The target is the electron transport protein SCO1/SenC from Oceanibaculum pacificum.

Target sequence: MGFLGLYAWKTSFQDDARQSALAAIRPDYTLTAHTGETVTERNYLGKWQLVFFGFTHCPDICPTTLAEVATVMDGLGEAARNVQPLFISIDPERDRPAAMAEYVAAFHPALIGLTGEPEAVAEAAQSFYAYYEMQPQSDAPDGYTMSHSSALYLLDPNGRFVHLFSYGTPAAEIVEDLKEKL

Starting minibinder sequence: SEEERRRRRREFFLRLQEEVLRDPPYMSEEEAERYIDIMDPEHPDFPYYTPAEQRYLRQLADLVKEQLRAVRAQ

This is the structural model for those sequences.
Amino acid sequence: MGFLGLYAWKTSFQDDARQSALAAIRPDYTLTAHTGETVTERNYLGKWQLVFFGFTHCPDICPTTLAEVATVMDGLGEAARNVQPLFISIDPERDRPAAMAEYVAAFHPALIGLTGEPEAVAEAAQSFYAYYEMQPQSDAPDGYTMSHSSALYLLDPNGRFVHLFSYGTPAAEIVEDLKEKL
Amino acid sequence: SEEERRRRRREFFLRLQEEVLRDPPYMSEEEAERYIDIMDPEHPDFPYYTPAEQRYLRQLADLVKEQLRAVRAQ
């Protein structure tokens, strides 16, 4: 086993780990869009997808992230036609379709909000390996807030997970990465 | 305080998800074993997680174990 063999082994391990992680994330959902329509993950095939899990009562991280997604969509120019931004609620009890419609309209016309029954939302989040949990908080609206994953999921046109953008990744960096993939 | 401990655990969970799922994935075999140990139900901190947190730890641990098994089978 020579020096090149050691490098090949490390490269193969990283590739295998990435391939295994990507294979484990299989988006699978049946949700209600903010328009009232029932949708599944198949409805958005053919487009790259930027998926964010959050809730409308989130004071900072969600509106900051969705404003950044809007900036990404604007920065893509004509390529934006190939990208579908999705906002999936993890607080469906408060985030009903009408409330979702009002919320997403403030950010970008291409943004689609998805909600549903609590069990359907839990199943969607589980298929993305997205974490969320209700947190009692006496000074929050209705006495609770939500803890949740704040990353932005990138799916390819076949609906496969390909990348996770960490919270705080600049919009320009996301645009550049997307343009290389599109 | 208990609230501060909960915040630190939450931050750990969010970081862990990003490291496991990030593209390119980053995890040496040694790092994978360390994460598996931290997420183990016998780890001293495990009982202080909520049921939701415990379920998530098990979900991610299974993924990391699958990745490590695939590498070792080569």

Every structure here is computed, and every verdict on binding is drawn from those models, with nothing measured.

We begin with E18F, in the binder's first helix, and the prediction comes out level with the starting design. The glutamate makes a hydrogen bond to target S166. Phenylalanine gives up that bond and rests against target L164 and S166. Elsewhere, binder D23 picks up a hydrogen bond to target H163, and binder Q74 reaches target F13. The new contacts may simply offset the lost bond. The starting design remains our template, the best design so far and the one on which each change is made.

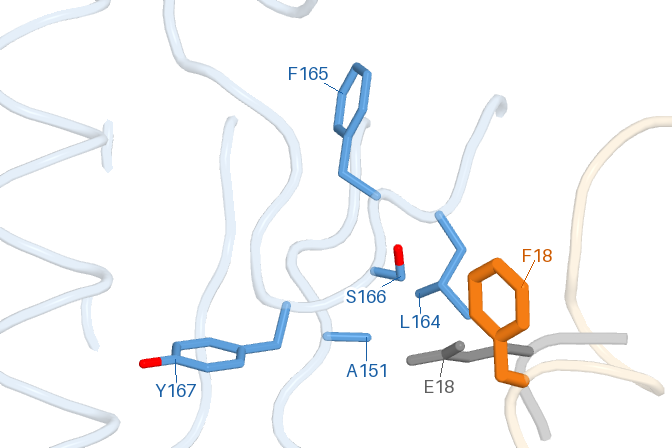
E18F with target L164, S166 and their neighbors; in the close-ups, the old side chain is gray, the new one orange and the target's residues blue. Here and below, any dashes link polar atoms that lie close in one sampled model; some don't hold up in repeat predictions, and the text doesn't count them.

Round two, E53A in the binder's third helix, brings a large predicted loss. E53 lies against target Y131 and close to target E133, another negative charge. You might expect removing that repulsion to help, yet with alanine the binder has no reliable placement on the target. Perhaps a methyl group is too short to keep the contact with the tyrosine.

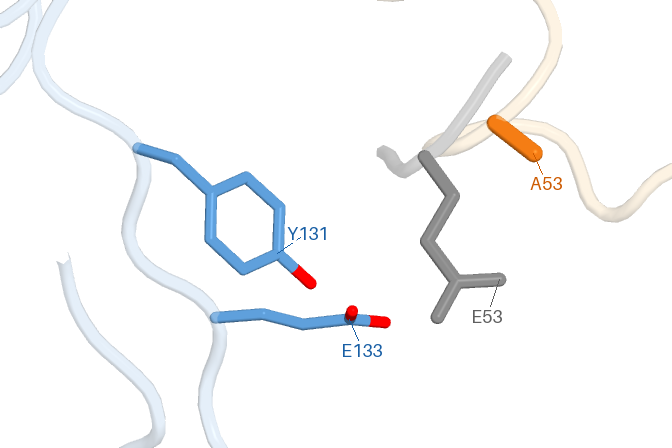
E53A, laid onto the template's pose, with target Y131 and E133.

E53I, at the same position, also comes out far behind in the prediction. Isoleucine offers more hydrocarbon than alanine to target Y131, but the modelled complex is again uncertain. So a nonpolar side chain of moderate size does not seem to replace what glutamate supplies.

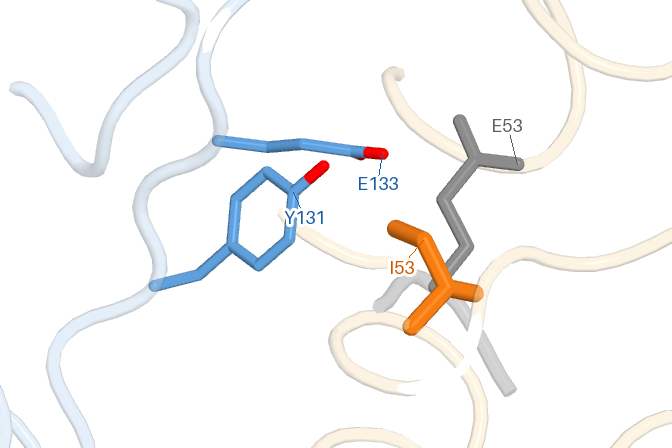
E53I beside target Y131 and E133.

Further along the third helix we have L60H, and the predicted loss is large. The leucine leans on the ring of target Y129, whereas the histidine variant finds no convincing way to dock. A reasonable reading is that this spot suits a greasy, aliphatic side chain better than a flat, polar ring.

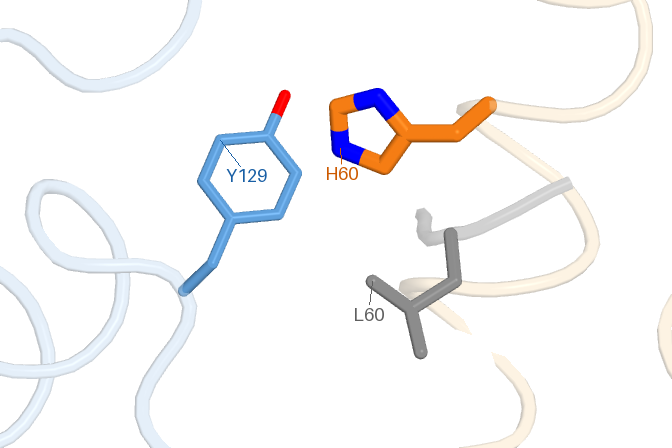
L60H, superimposed on the template's pose, with target Y129.

Round five returns to the first helix with L21I, a draw in the prediction. Leucine touches target I25 and F161. Isoleucine keeps both and adds target Y129 and L164. This hydrophobic patch appears to accept either isomer, and touching more residues brings no evident benefit. The template keeps its leucine.

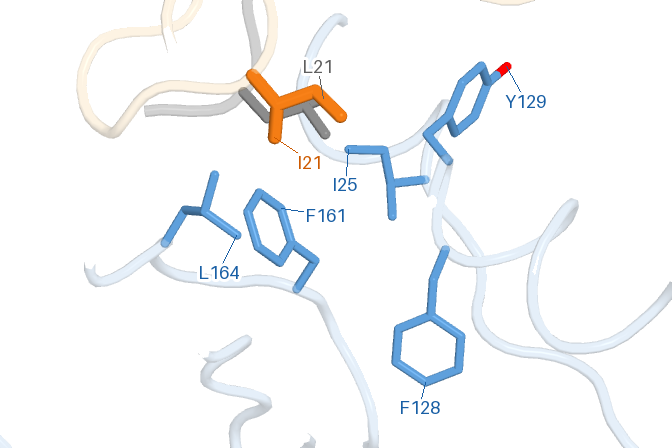
L21I among target I25, F128, Y129, F161 and L164.

With E18R, the design falls far behind in the prediction. Where glutamate bonds to target S166, we now have a longer side chain of opposite charge, and no trustworthy pose to inspect. Since phenylalanine is tolerated here, the loss of glutamate's bond is unlikely to be the whole story. Arginine's charge or shape may be at fault.

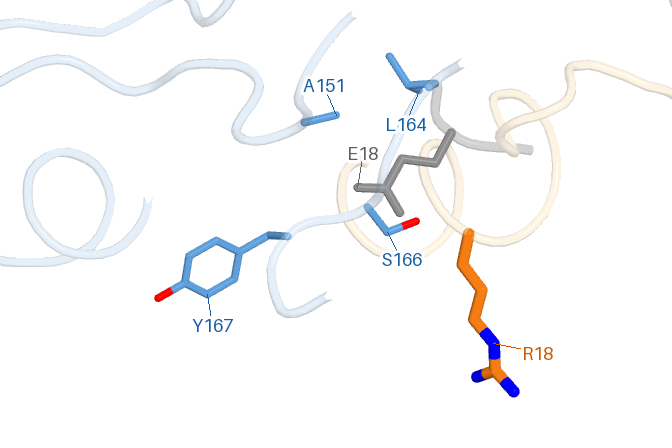
E18R, laid onto the template's pose, with target A151, L164, S166 and Y167.

Next door, Q17L gives a large predicted loss. Look at what this glutamine does: it hydrogen bonds to the backbone of target Y129, and also to target S149 and Y153. Its amide can both donate and accept, while leucine's side chain can do neither. The variant has no settled position on the target, plausibly because those polar groups are left without a partner.

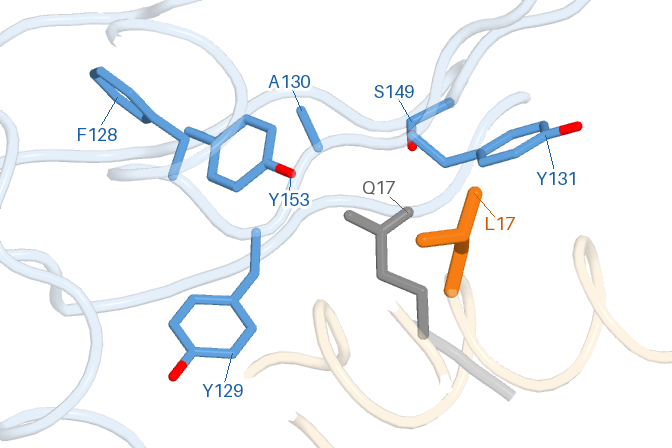
Q17L on the template's pose, with target residues including Y129, S149 and Y153.

Round eight, E18L, comes out behind in the prediction, though less severely than E18R. Leucine cannot make the hydrogen bond to target S166, and the binder's placement becomes doubtful. Being hydrophobic is evidently not enough at position 18. The broad face of phenylalanine may compensate for the missing bond in a way that leucine cannot.

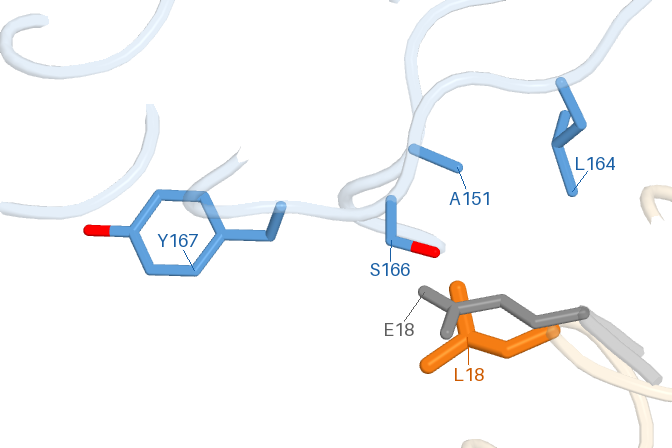
E18L, overlaid on the template's pose, with target A151, L164, S166 and Y167.

E53K reverses a charge in the third helix and produces a large predicted loss. On paper, lysine could pair with target E133, but no dependable complex emerges. Alanine, isoleucine and lysine have now all fared badly here. I infer that the glutamate's fit against target Y131, or some role within the binder itself, outweighs the nearby like charge.

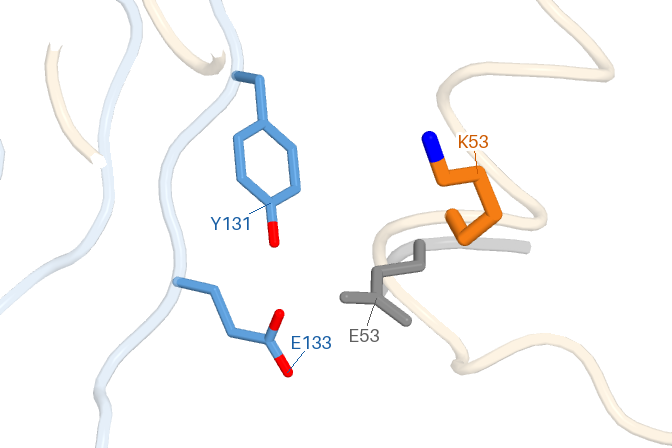
E53K, laid onto the template's pose, with target Y131 and E133.

In round ten, V20M lands far behind in the prediction. This first-helix valine has no consistent contact with the target, and the methionine variant cannot be placed with confidence, so the contacts do not explain the result. The longer side chain might disturb the binder's own packing.

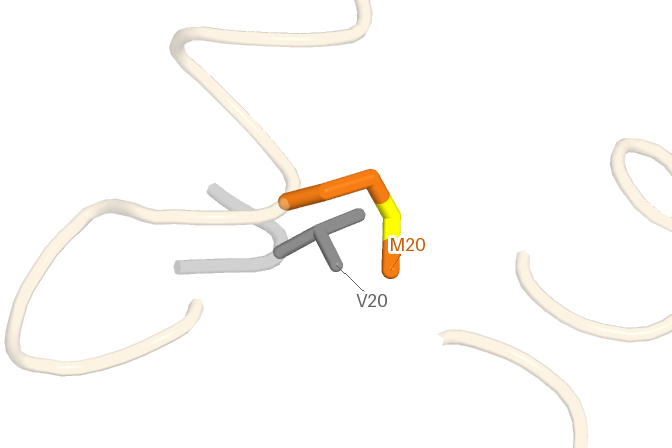
V20M, with no target residue near enough to be drawn.

F13L, also in the binder's first helix, comes out ahead in the prediction. Both the phenylalanine and the leucine sit against target Y131, but with the smaller residue the pose shifts. Binder L21 gains contact with target Y153, and binder L63 with target I25. Meanwhile binder P25 lets go of target R18, and binder T50 loses its hydrogen bond and packing with target E133. Less bulk beside Y131 may let the binder settle more snugly onto the hydrophobic surface. We carry F13L forward in the new template.

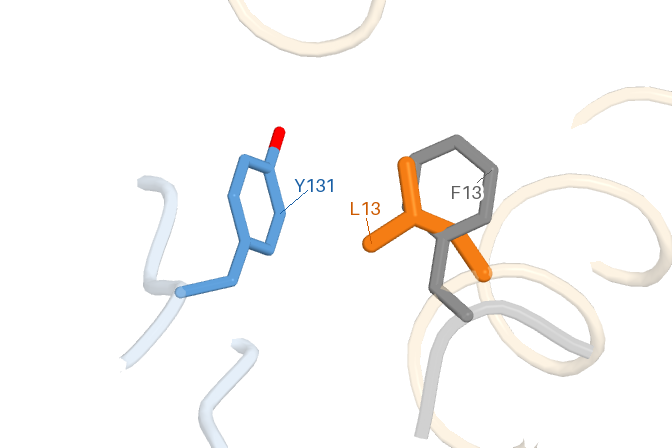
F13L next to target Y131.

On that template, R55Q makes no real difference to the prediction. Neither the arginine nor the glutamine holds a steady contact with the target in this comparison, which fits a third-helix position that can spare its charge. R55 stays.

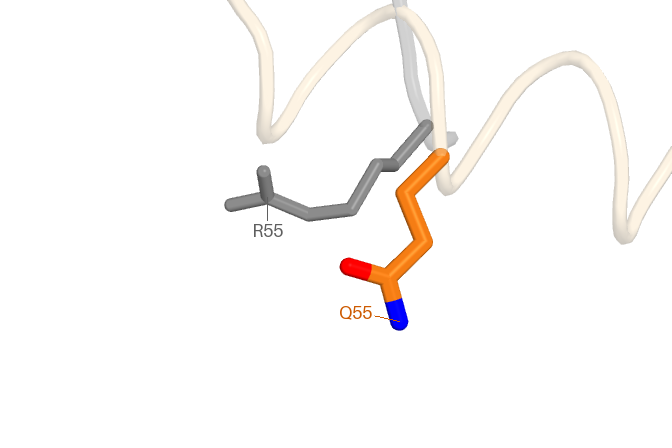
R55Q, with no target residue close enough to appear.

Round thirteen is Y56V, in the third helix, and the predicted gain is large. The binder's tyrosine hydrogen bonds to the backbone of target Y129 and presses against target Y129 and Y131. Valine keeps only the contact with Y131. Around it the interface adjusts: binder R10 moves onto target Y131, giving up its bond to target Q135 and its packing against Q135 and S147. Binder L21 gains contact with target I25 and, through its backbone, a hydrogen bond to target R18.

Notice that the residue doing less at the interface gives the better prediction. A bulky ring may have been crowding the two target tyrosines, at a cost to the fit elsewhere. The template now carries both F13L and Y56V.

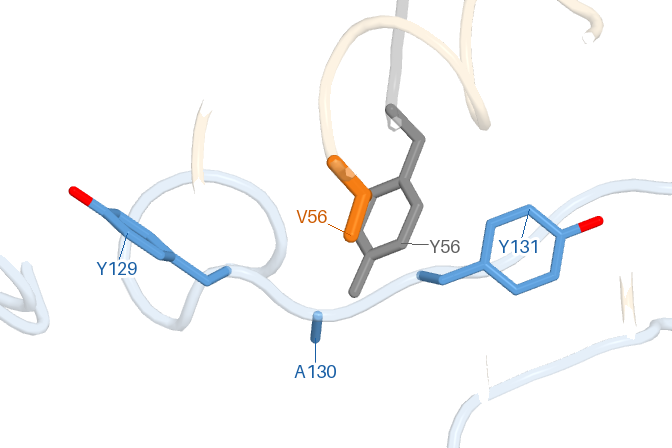
Y56V with target Y129, A130 and Y131.

P25V, in the loop after the binder's first helix, ties with this template in the prediction. Here the proline rests on target R18, while valine only grazes target Q14 and R18. Binder E18 gains contact with target L164, and binder L21 loses both its contact with target I25 and a backbone-to-backbone hydrogen bond with L164. These shifts seem to matter little overall, and the proline is kept.

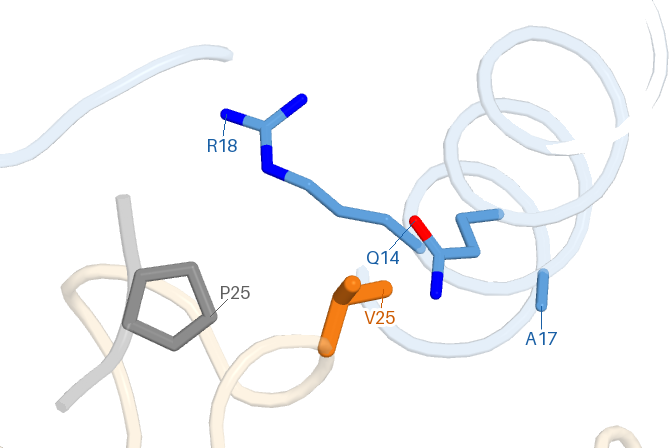
P25V, with the earlier binder laid onto the new pose, near target Q14, A17 and R18.

In the same loop, D23E leaves the prediction essentially where it was. Aspartate touches target H163, and glutamate, one methylene longer, adds a hydrogen bond to it. Such a bond may earn little if it has to compete with water and restrain a flexible side chain. The change is not kept.

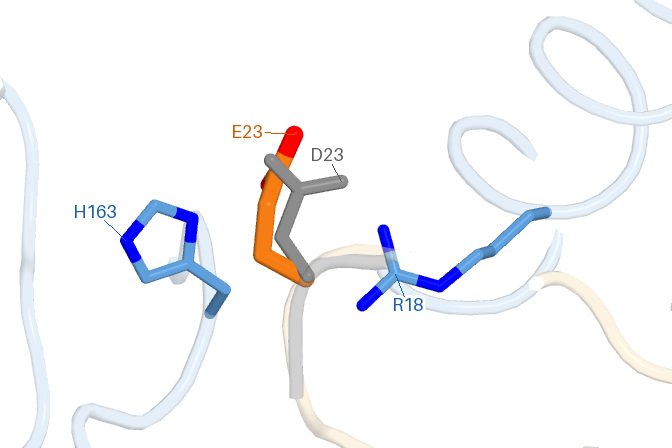
D23E with target R18 and H163.

Round sixteen, V56I, puts the design far behind in the prediction. Valine touches only target Y131, while isoleucine, with just one more carbon, reaches target Y129 as well. Both of the larger residues seen at this position, tyrosine and isoleucine, contact Y129, and both trail valine by a wide margin. That suggests a tight limit on space, although the contacts alone do not show a clash.

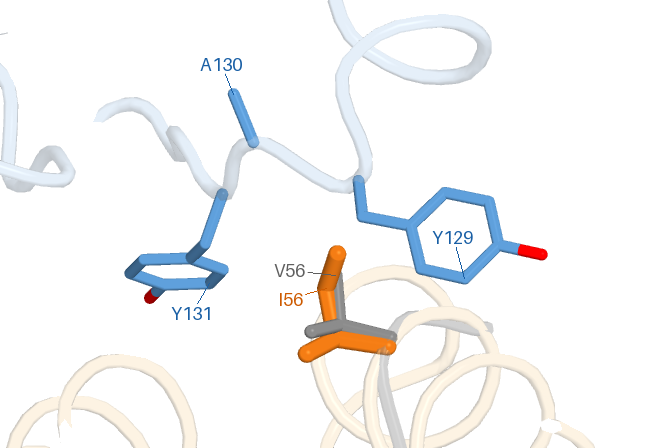
V56I beside target Y129, A130 and Y131.

At the binder's N terminus, S1G is neither a predicted gain nor a loss. Neither residue engages the target in any lasting way. Contacts do appear elsewhere: the backbone of binder V20 bonds to target R18, binder A52 meets target Y131, and binder L63 meets target A21. They bring no clear advantage, and the template keeps its serine.

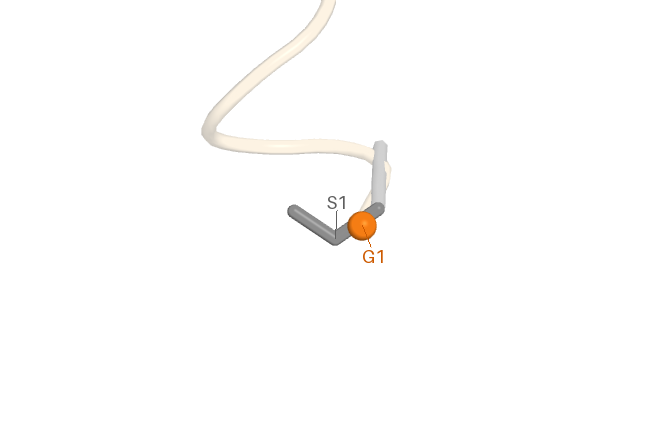
S1G, with no target residue within drawing range.

L13W, back in the first helix, results in a large predicted loss. Leucine sits against target Y131, and with tryptophan in its place the binder has no credible docked position. The predictions at this site thus favor leucine, then phenylalanine, then tryptophan, as we would expect if room beside Y131 is limited.

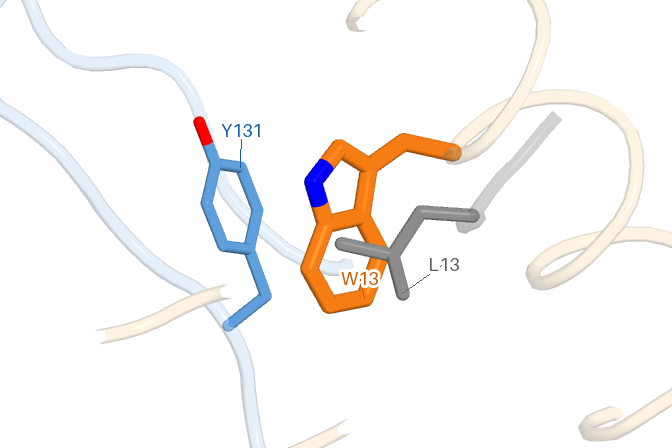
L13W, laid onto the template's pose, with target Y131.

The best design overall is therefore the starting minibinder with F13L and Y56V. It comes out far ahead of the start in the prediction, and its interface is modelled with confidence.

Final sequence: SEEERRRRRREFLLRLQEEVLRDPPYMSEEEAERYIDIMDPEHPDFPYYTPAEQRVLRQLADLVKEQLRAVRAQ

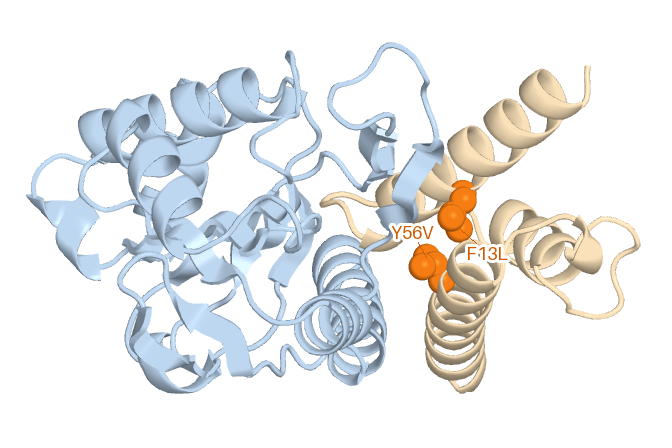
The whole final complex, with the target in pale blue, the binder in pale orange and the side chains changed by F13L and Y56V as orange spheres.

So what does this target want from a binder? The predictions favor two helices gathered around target Y129 and Y131, with compact aliphatic side chains facing Y131: leucine at binder position 13 and valine at 56. Binder R10, L14 and E53 also lie against that tyrosine, and glutamate at 53 is preferred to every replacement tried, despite the nearby target E133. Binder Q59 and L63 cover target Y129, though neither was varied. Leucine is favored over histidine at binder position 60, at least in the starting design.

The predictions also favor glutamine at binder position 17, to bond with the backbone of target Y129 and with S149 and Y153. Binder position 21 takes leucine or isoleucine against target I25, F161 and L164, and position 18 takes glutamate or phenylalanine beside target S166. The changes tried at binder positions 1, 23, 25 and 55 make little difference.

What the predictions discourage in the binder is extra bulk at 13 or 56, leucine at 17, arginine or leucine at 18, and methionine at 20, even though the valine there has no steady contact with the target. On this surface they favor keeping the central hydrogen bonds and sizing the nonpolar side chains to the space available.